Editing a nanobody against an exopolyphosphatase

The target is an exopolyphosphatase from Gammaproteobacteria, or possibly one domain of it. The site spans several strands bearing both hydrophobic and charged side chains, along with the edge of a helix and nearby loops.

Target sequence: MPLNESSVAKPQEIAAIDLGSNSFHMVIARVVNGALQILGRLKQRVHLAEGLDKDNYLSEEAMERGLACLSLFAERLQGFSPDSVRIVGTHTLRLAVNSEEFLSRAKHILPYPSKLFPVRKKHA

The binder, a 116-residue nanobody, starts as: EVKLVESGGGLVQPGGSLRLSCAASGSIIIFILLGWYRQTPGKQRDLVADILASGSTSYGDSVKGRFTISRDNTKNTVYLQMNSLKPEDTAVYYCYGFSFDGRDYWGQGTQVTVSS

The predicted pose of the binder on its target:
Amino acid sequence: MPLNESSVAKPQEIAAIDLGSNSFHMVIARVVNGALQILGRLKQRVHLAEGLDKDNYLSEEAMERGLACLSLFAERLQGFSPDSVRIVGTHTLRLAVNSEEFLSRAKHILPYPSKLFPVRKKHA
Amino acid sequence: EVKLVESGGGLVQPGGSLRLSCAASGSIIIFILLGWYRQTPGKQRDLVADILASGSTSYGDSVKGRFTISRDNTKNTVYLQMNSLKPEDTAVYYCYGFSFDGRDYWGQGTQVTVSS
């Protein structure tokens, strides 16, 4: 059987991090025969949404809870290449006026690409 | 090229149930997030539900408690179980995926109509 791109597609660990409203999650997985095999999960309650004030600013205390969690995730990610980790953010970070401050601080701990998923606007 | 294909839409009476399925072609694409959005004419696409590889789920306020999203990583498929359907759930439902390669994917949409 020809091994077209097989050396590039050999199993390796990937990680996805979910910066959720209540908890941050990390999933470590690999791809086997086109299917996702979960190798491990870390979950930490952060209660990020509880840190929003009436003007949608995240408090310093909430940011510190989030950053502490990301430091624990970073310990588990030693040896991962930049292309093997993705960070996604949920509704709370979209609402937060100062979410870019949090993401900037988070990047010093987890220097990986991140994307926020707000409620979407109409596509053409 | 990866395509998302929805199925399971149709006409149903109020109070009824439907199960939507979305299958991804191309088993080499890993989706971090899979989900469903819905759209009525002249309005924006609203989040219905999404699910991450971790199994974490989110729901739009109007469907919480009535709809359940799930995914089967071995079949590269996401499902939306819709119970207690109401006329206001009438919409085109779109499957959405965000892949590990950083790209967004949309399905073509499936019509759900809730009418007596």
């Amino acid at each position: 059987m020809p091994l077209n791109e097989s050396s590039v597609a050999k199993p390796q660990e990937i990680a996805a991090i979910d910066l959720g409203s209540n908890s941050f999650h990390m999933v470590i997985a690999r791809v086997v025969n086109g299917a996702l095999q979960i190798l491990g999960r870390l979950k930490q309650r952060v209660h990020l949404a509880e840190g929003l004030d009436k003007d949608n600013y995240l408090s310093e205390e909430a940011m510190e809870r989030g950053l502490a969690c990301l430091s624990l995730f970073a310990e588990r990610l030693q040896g991962f290449s930049p292309d093997s980790v993705r960070i996604v953010g949920t509704h709370t970070l979209r609402l937060a006026v100062n979410s870019e401050e949090f993401l900037s601080r988070a990047k010093h701990i987890l220097p990986y690409p991140s994307k926020l998923f707000p409620v979407r606007k109409k596509h053409a | 090229e990866v395509k998302l294909v929805e199925s399971g839409g149709g006409l149903v009476q109020p109070g009824g149930s439907l199960r939507l399925s979305c299958a991804a072609s191309g088993s080499i694409i890993i989706f971090i997030l899979l989900g469903w959005y819905r759209q009525t004419p002249g309005k924006q696409r609203d989040l219905v539900a999404d699910i991450l590889a971790s199994g974490s789920t989110s729901y739009g306020d109007s469907v919480k408690g009535r709809f359940t999203i799930s995914r089967d990583n071995t079949k590269n498929t996401v499902y939306l179980q819709m119970n207690s359907l109401k006329p206001e759930d009438t919409a085109v439902y779109y499957c959405y995926g965000f892949s590990f390669d950083g790209r967004d994917y949309w399905g073509q949409g499936t019509q759900v109509t809730v009418s007596s």

Residues are numbered sequentially along each chain, not by an antibody scheme. All structures and binding effects described here are computed, and none is measured.

1. How does the S56Y/F98N variant bind compared with the starting design? It is predicted to bind far more weakly, so the start remains the running best. Before the edits, Ser56 in the binder's CDR2 hydrogen-bonds to target His25, and Phe98 in CDR3 rests against target Val88, Lys115 and Phe117. The variant has no reliable modelled placement. Asparagine may cover that largely nonpolar patch poorly, or tyrosine may crowd the histidine.

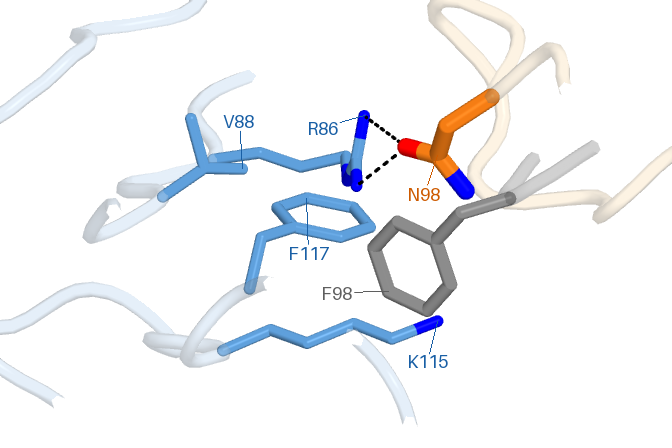
F98N beside target Val88, Lys115 and Phe117, with the old side chain in gray, the new one in orange and target residues in blue. Throughout, dashed lines are the polar contacts of just the one model drawn; the description keeps to bonds found in a majority of the models.

2. Tighter or looser binding after F98G/F100R/G102K? Much looser, by prediction, and these CDR3 edits are dropped. Binder Phe100 had lain against target Ile14, Ser84, Val85 and Arg86, while Gly102 grazed that arginine. No dependable complex emerges afterward. Removing two aromatic rings probably costs hydrophobic contact, and two new positive charges near target Arg86 could add repulsion.

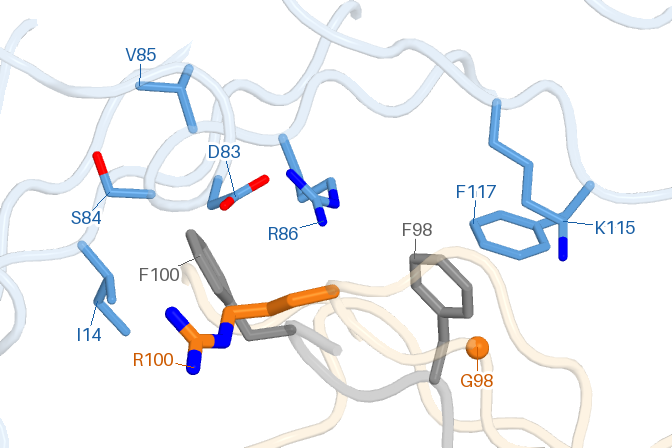
F100R and F98G with target Ile14, Arg86, Lys115 and Phe117.

3. Is the I32T/S54T/F100H variant a weaker or stronger partner for the target? Weaker, the prediction suggests, so it is set aside. In CDR1, Thr32 keeps isoleucine's contact with target Arg86 but loses Val88. Binder His100 retains a backbone hydrogen bond to target Arg86 but covers less of that strand. In CDR2, Thr54 adds packing against target Asp18, His25 and Val27, while binder Ser56 loses its bond to the histidine. Reduced hydrophobic cover or a disturbed CDR2 could be responsible.

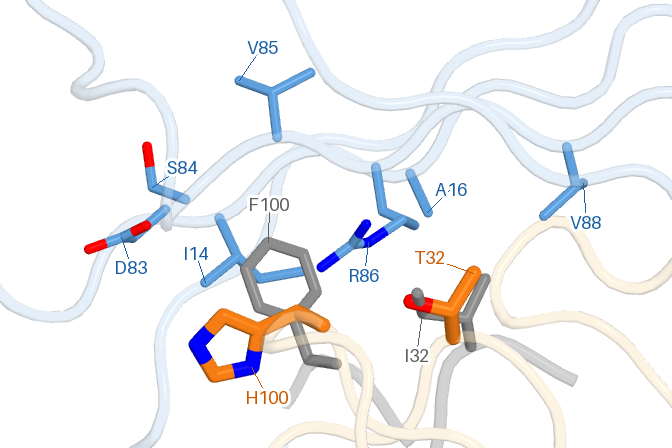
F100H and I32T with target Ile14, Ser84, Arg86 and Val88.

4. Does I29L/A53L/S58D hurt or help binding? It helps in the model, and this variant becomes the running best. Leu29 in CDR1 reaches target Leu36, where isoleucine had no lasting contact, and binder Ile30 and Asn73 give up their packing there. In CDR2, Leu53 settles against target Val27 and Leu36, which alanine only brushed. Binder Asp58 newly engages target His91 and forms a salt bridge with target Arg94, as does binder Asp50. Leucines plausibly suit the nonpolar patch, but no edit can be credited alone.

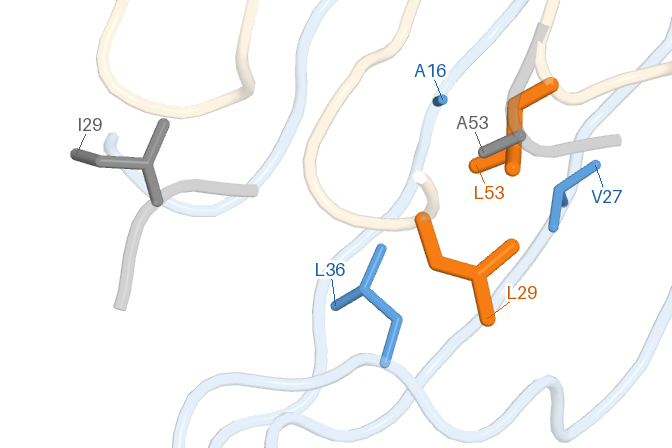
A53L and I29L with target Ala16, Val27 and Leu36.

5. Is S54D/F98I cause for worry or for hope? Worry, since binding is predicted to worsen sharply, and neither edit is kept. Binder Ser54 had hydrogen-bonded to target Asp18, whereas Asp54 pairs with target Arg41. Binder Ile98 touches target Val88 and Phe117 but loses Lys115. The whole nanobody shifts, and its Leu33 leaves target Phe117. Repulsion between the two aspartates may drive the move, though losing the aromatic ring could also matter.

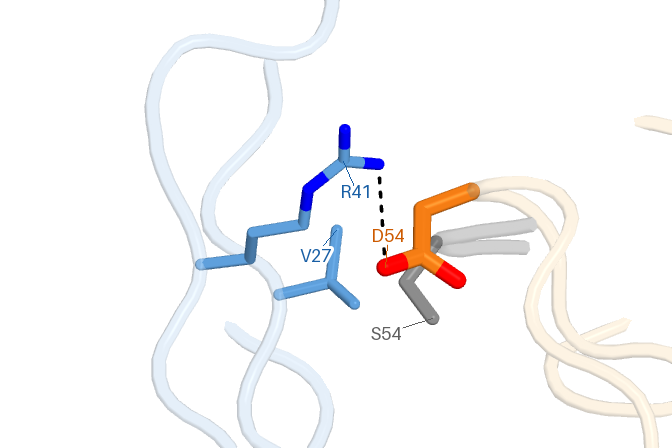
S54D near target Val27 and Arg41, with the old binder laid onto the new pose.

6. How does the L52A/F98Y variant bind compared with the running best? It is predicted to bind more tightly, and both edits are carried forward. In CDR2, Ala52 keeps leucine's contact with target Asp18 but gives up Val88 and Thr90. Binder Tyr98 holds on to target Lys115 and Phe117 and picks up Val88. Tyrosine preserves the flat ring, and the smaller alanine may leave it room to settle, although this step cannot separate the two effects.

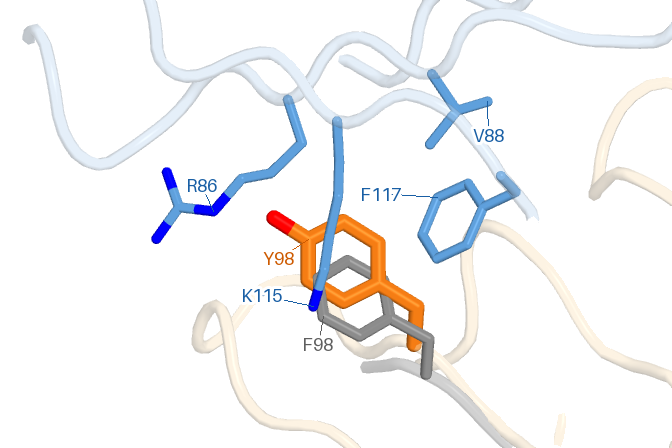
F98Y with target Arg86, Val88, Lys115 and Phe117.

7. Tighter or looser binding after I32N/S56N/D58T? Far looser, as computed, so the running best stands. Binder Asn32 stays on target Ala16 and Val88 but loses Arg86. Binder Asn56 keeps serine's hydrogen bonds to target Asp18 and His25, while Thr58 retains only packing on target His91, without aspartate's polar links. Setting a polar amide against nonpolar side chains at position 32 is one likely cost, but the other edits may contribute.

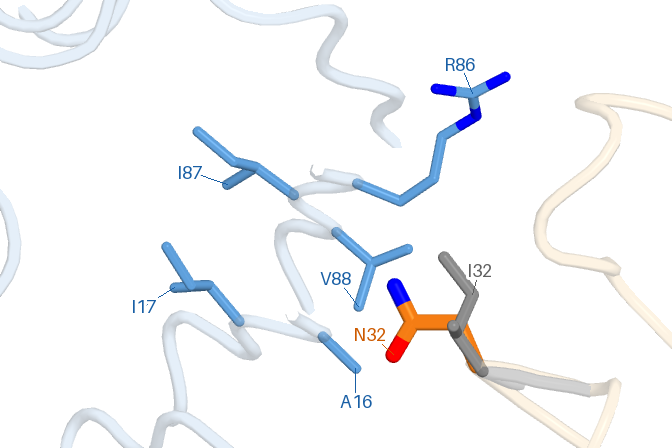
I32N with target Ala16, Arg86 and Val88.

8. Is the S56D/S99R variant a weaker or stronger partner? Apparently neither, as predicted binding is about the same, and the edits are not adopted. Binder Asp56 keeps the hydrogen bond to target His25, but trades the one to Asp18 for a close approach of like charges. Position 99 in CDR3 makes no lasting contact before or after. Binder Tyr37 and Tyr96 gain contacts with target Val119, which may offset the repulsion.

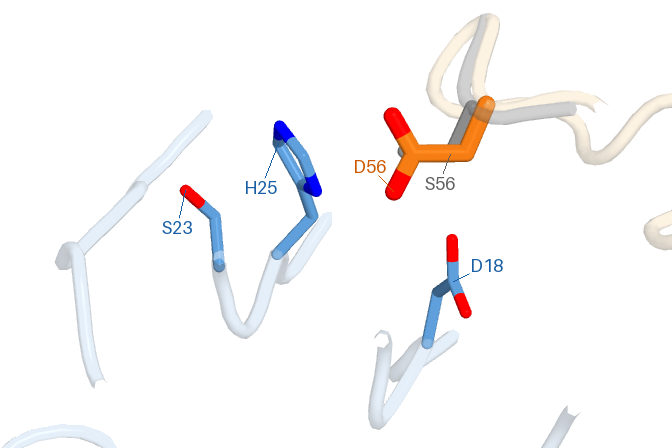
S56D with target Asp18, Ser23 and His25.

9. Does S54I/S56N/Y59N hurt or help binding? It hurts predicted binding badly and is discarded. Binder Ile54 lies against target His25, Val27 and Arg41, and binder Asn56 still bonds to the histidine, but both serines' hydrogen bonds to target Asp18 are gone. Asn59, also in CDR2, loses tyrosine's faint touch on target His91. Leaving a carboxylate without its hydroxyl partners probably costs more than the added packing returns.

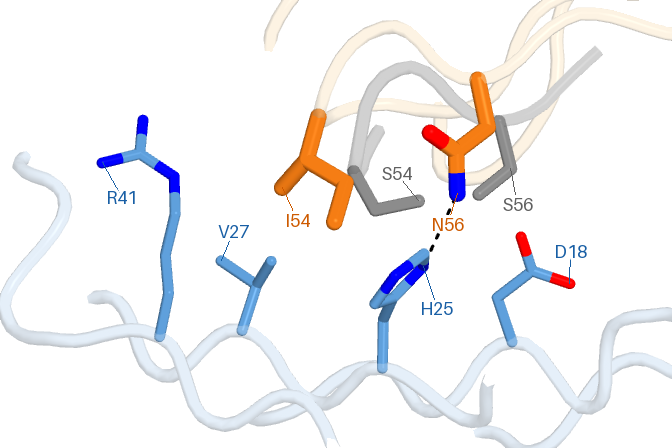
S54I and S56N with target Asp18, His25, Val27 and Arg41.

10. Should L33E/F100I worry a designer or reassure one? It should worry one, because binding is expected to fall steeply, and the running best is unchanged. Glu33 in CDR1 still meets target Phe117, but puts a charge where leucine offered a nonpolar surface. Binder Ile100 keeps target Ile14 and the backbone bond to Arg86, yet loses the ring's reach to target Ala15, Ala16 and Leu36. Either loss of hydrophobic fit could explain the drop.

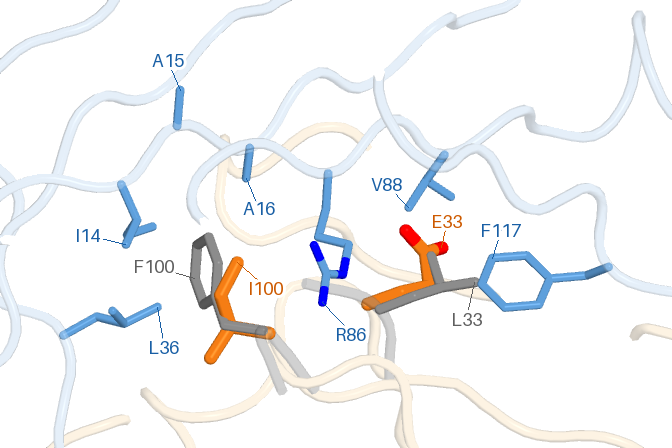
F100I and L33E with target Ile14, Ala15, Ala16, Leu36 and Phe117.

11. How does the S56G/D101N variant bind compared with the running best? It binds more weakly in the model and is left behind. Binder Gly56 has no hydroxyl, so serine's hydrogen bonds to target Asp18 and His25 disappear. Position 101 in CDR3 only skims target Arg86, whether as aspartate or asparagine. The contacts point toward the missing serine, without isolating it.

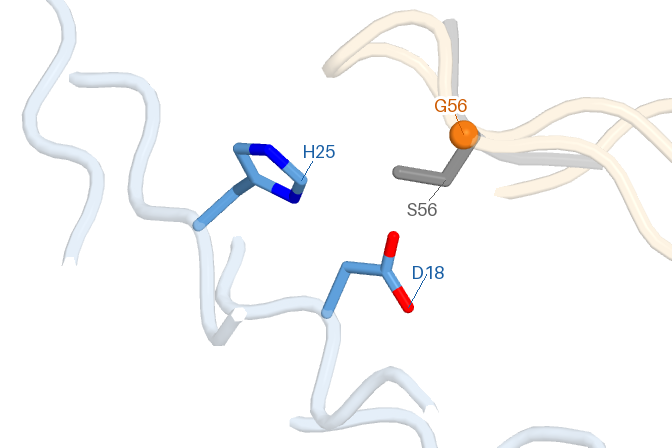
S56G with target Asp18 and His25.

12. Tighter or looser binding after L53S/Y98F? Looser, by prediction, so leucine and tyrosine stay. Binder Ser53 makes a backbone hydrogen bond to target Arg41 but loses leucine's packing on Val27, and neighbouring binder Ala52 leaves target Asp18. Binder Phe98 meets the same target residues as tyrosine: Val88, Lys115 and Phe117. The lost CDR2 packing is a plausible cause, while the contacts reveal no role for the tyrosine hydroxyl.

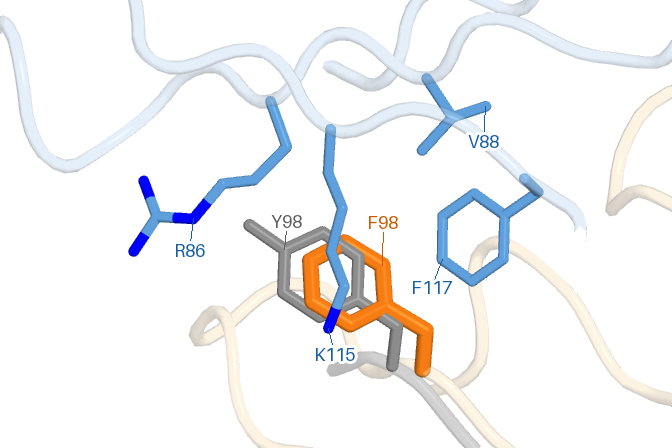
Y98F with target Arg86, Val88, Lys115 and Phe117.

13. Is the S56K variant a weaker or stronger partner? Much weaker, it appears from the prediction, and serine is retained. Binder Lys56 leans on target His25 but makes neither of serine's hydrogen bonds, nor a salt bridge with target Asp18. This lone edit ties the loss to position 56. Lysine is probably too long for a spot that suits a short hydrogen-bonding group, even with an opposite charge nearby.

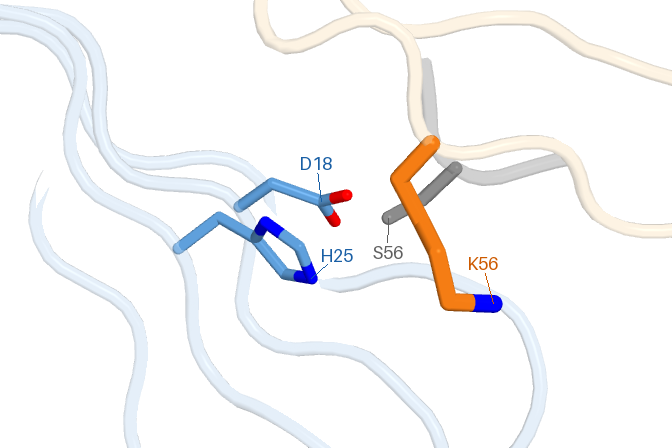
S56K with target Asp18 and His25.

14. Does D58N hurt or help binding? It helps, as computed, and gives the new running best. Binder Asp58 had hydrogen bonds to target His91 and a salt bridge with Arg94, whereas Asn58 merely grazes target Thr90 and His91. Binder Asp50 loses its salt bridge too. Elsewhere, framework Tyr37 gains a hydrogen bond to the backbone of target Val119, and Tyr96 in CDR3 packs against that valine. The local contacts do not explain the gain. Perhaps a neutral amide sheds water more easily, or frees the binder to settle toward the loop.

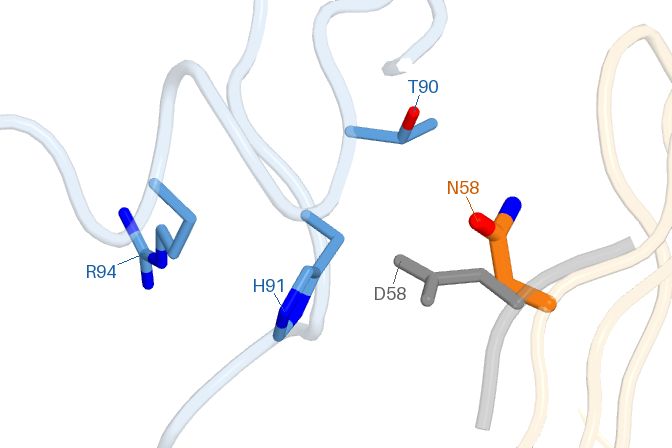
D58N with target Thr90, His91 and Arg94.

15. Is I32V/Y96N/Y98K grounds for optimism or for concern? Concern, as binding is predicted to deteriorate greatly, and none of the edits is kept. The binder's two tyrosines had together covered target Val88, Lys115, Phe117 and Val119, while its Ile32 sat on target Ala16, Arg86 and Val88. The variant cannot be placed with confidence. Losing both rings and bringing a lysine near target Lys115 are likely costs, and the shorter valine may add to them.

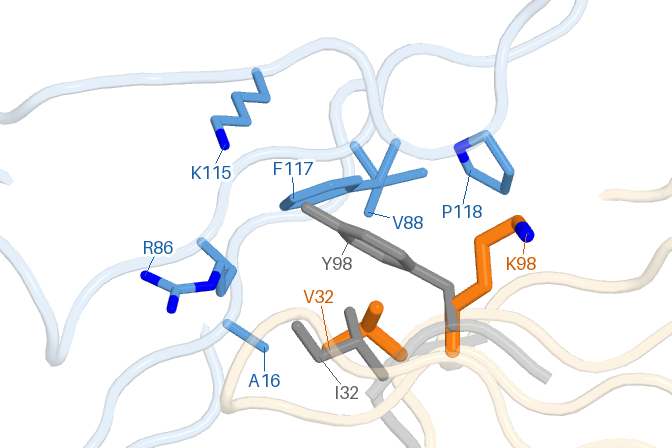
Y98K and I32V with target Ala16, Val88, Lys115 and Phe117.

16. How does the I30S/N58S variant bind compared with the running best? It is expected to bind more weakly, so it is not taken forward. Ser30 in CDR1 rests on target Leu36, which isoleucine only brushed, and binder Ser58 loses asparagine's light touch on target His91. Binder Tyr37 moves its hydrogen bond from target Val119 to Pro118 and stops packing on both, while binder Leu47 gains a backbone bond to that valine. This rearrangement may be the cost, but the contacts do not show which edit causes it.

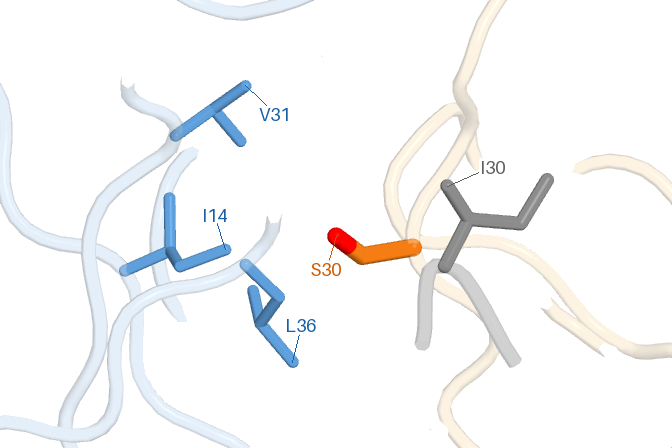
I30S with target Ile14, Val31 and Leu36.

The best design overall comes from step 14 and carries I29L/L52A/A53L/S58N/F98Y relative to the start. It is predicted to bind far better than the starting nanobody, and its interface is modelled with confidence.

Final sequence: EVKLVESGGGLVQPGGSLRLSCAASGSILIFILLGWYRQTPGKQRDLVADIALSGSTNYGDSVKGRFTISRDNTKNTVYLQMNSLKPEDTAVYYCYGYSFDGRDYWGQGTQVTVSS

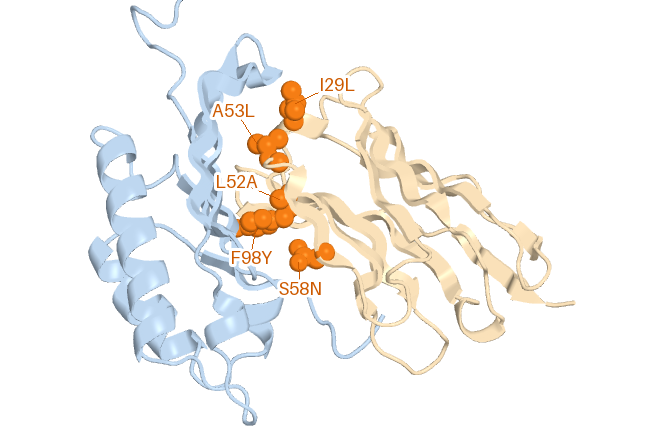
The final complex, with the target in pale blue, the binder in pale orange and side chains that differ from the start as orange spheres.

Against this target, the predictions favor aromatic and aliphatic cover across the strands. Binder Tyr98 lies on target Val88, Lys115 and Phe117, binder Tyr96 on target Phe117 and Val119, and binder Phe100 on target Ile14, Ala15, Ala16 and Leu36. The binder's Leu29, Ile32, Leu33 and Leu53 extend that nonpolar surface. Its Tyr37 holds the target loop at Pro118 and Val119, and its Asp104 pairs with target Lys115, though neither binder residue is tested by an edit.

Around target Asp18 and His25, the predictions favor small binder side chains: alanine at 52 and hydrogen-bonding serines at 54 and 56. At binder position 58 they prefer neutral asparagine to aspartate, despite the salt bridge that aspartate offers.

The clearest thing to avoid is lysine at binder position 56. On the less direct evidence of combined edits, the predictions also disfavor removing the binder's rings at 96, 98 or 100, making 32 or 33 polar, and replacing the serine at 54.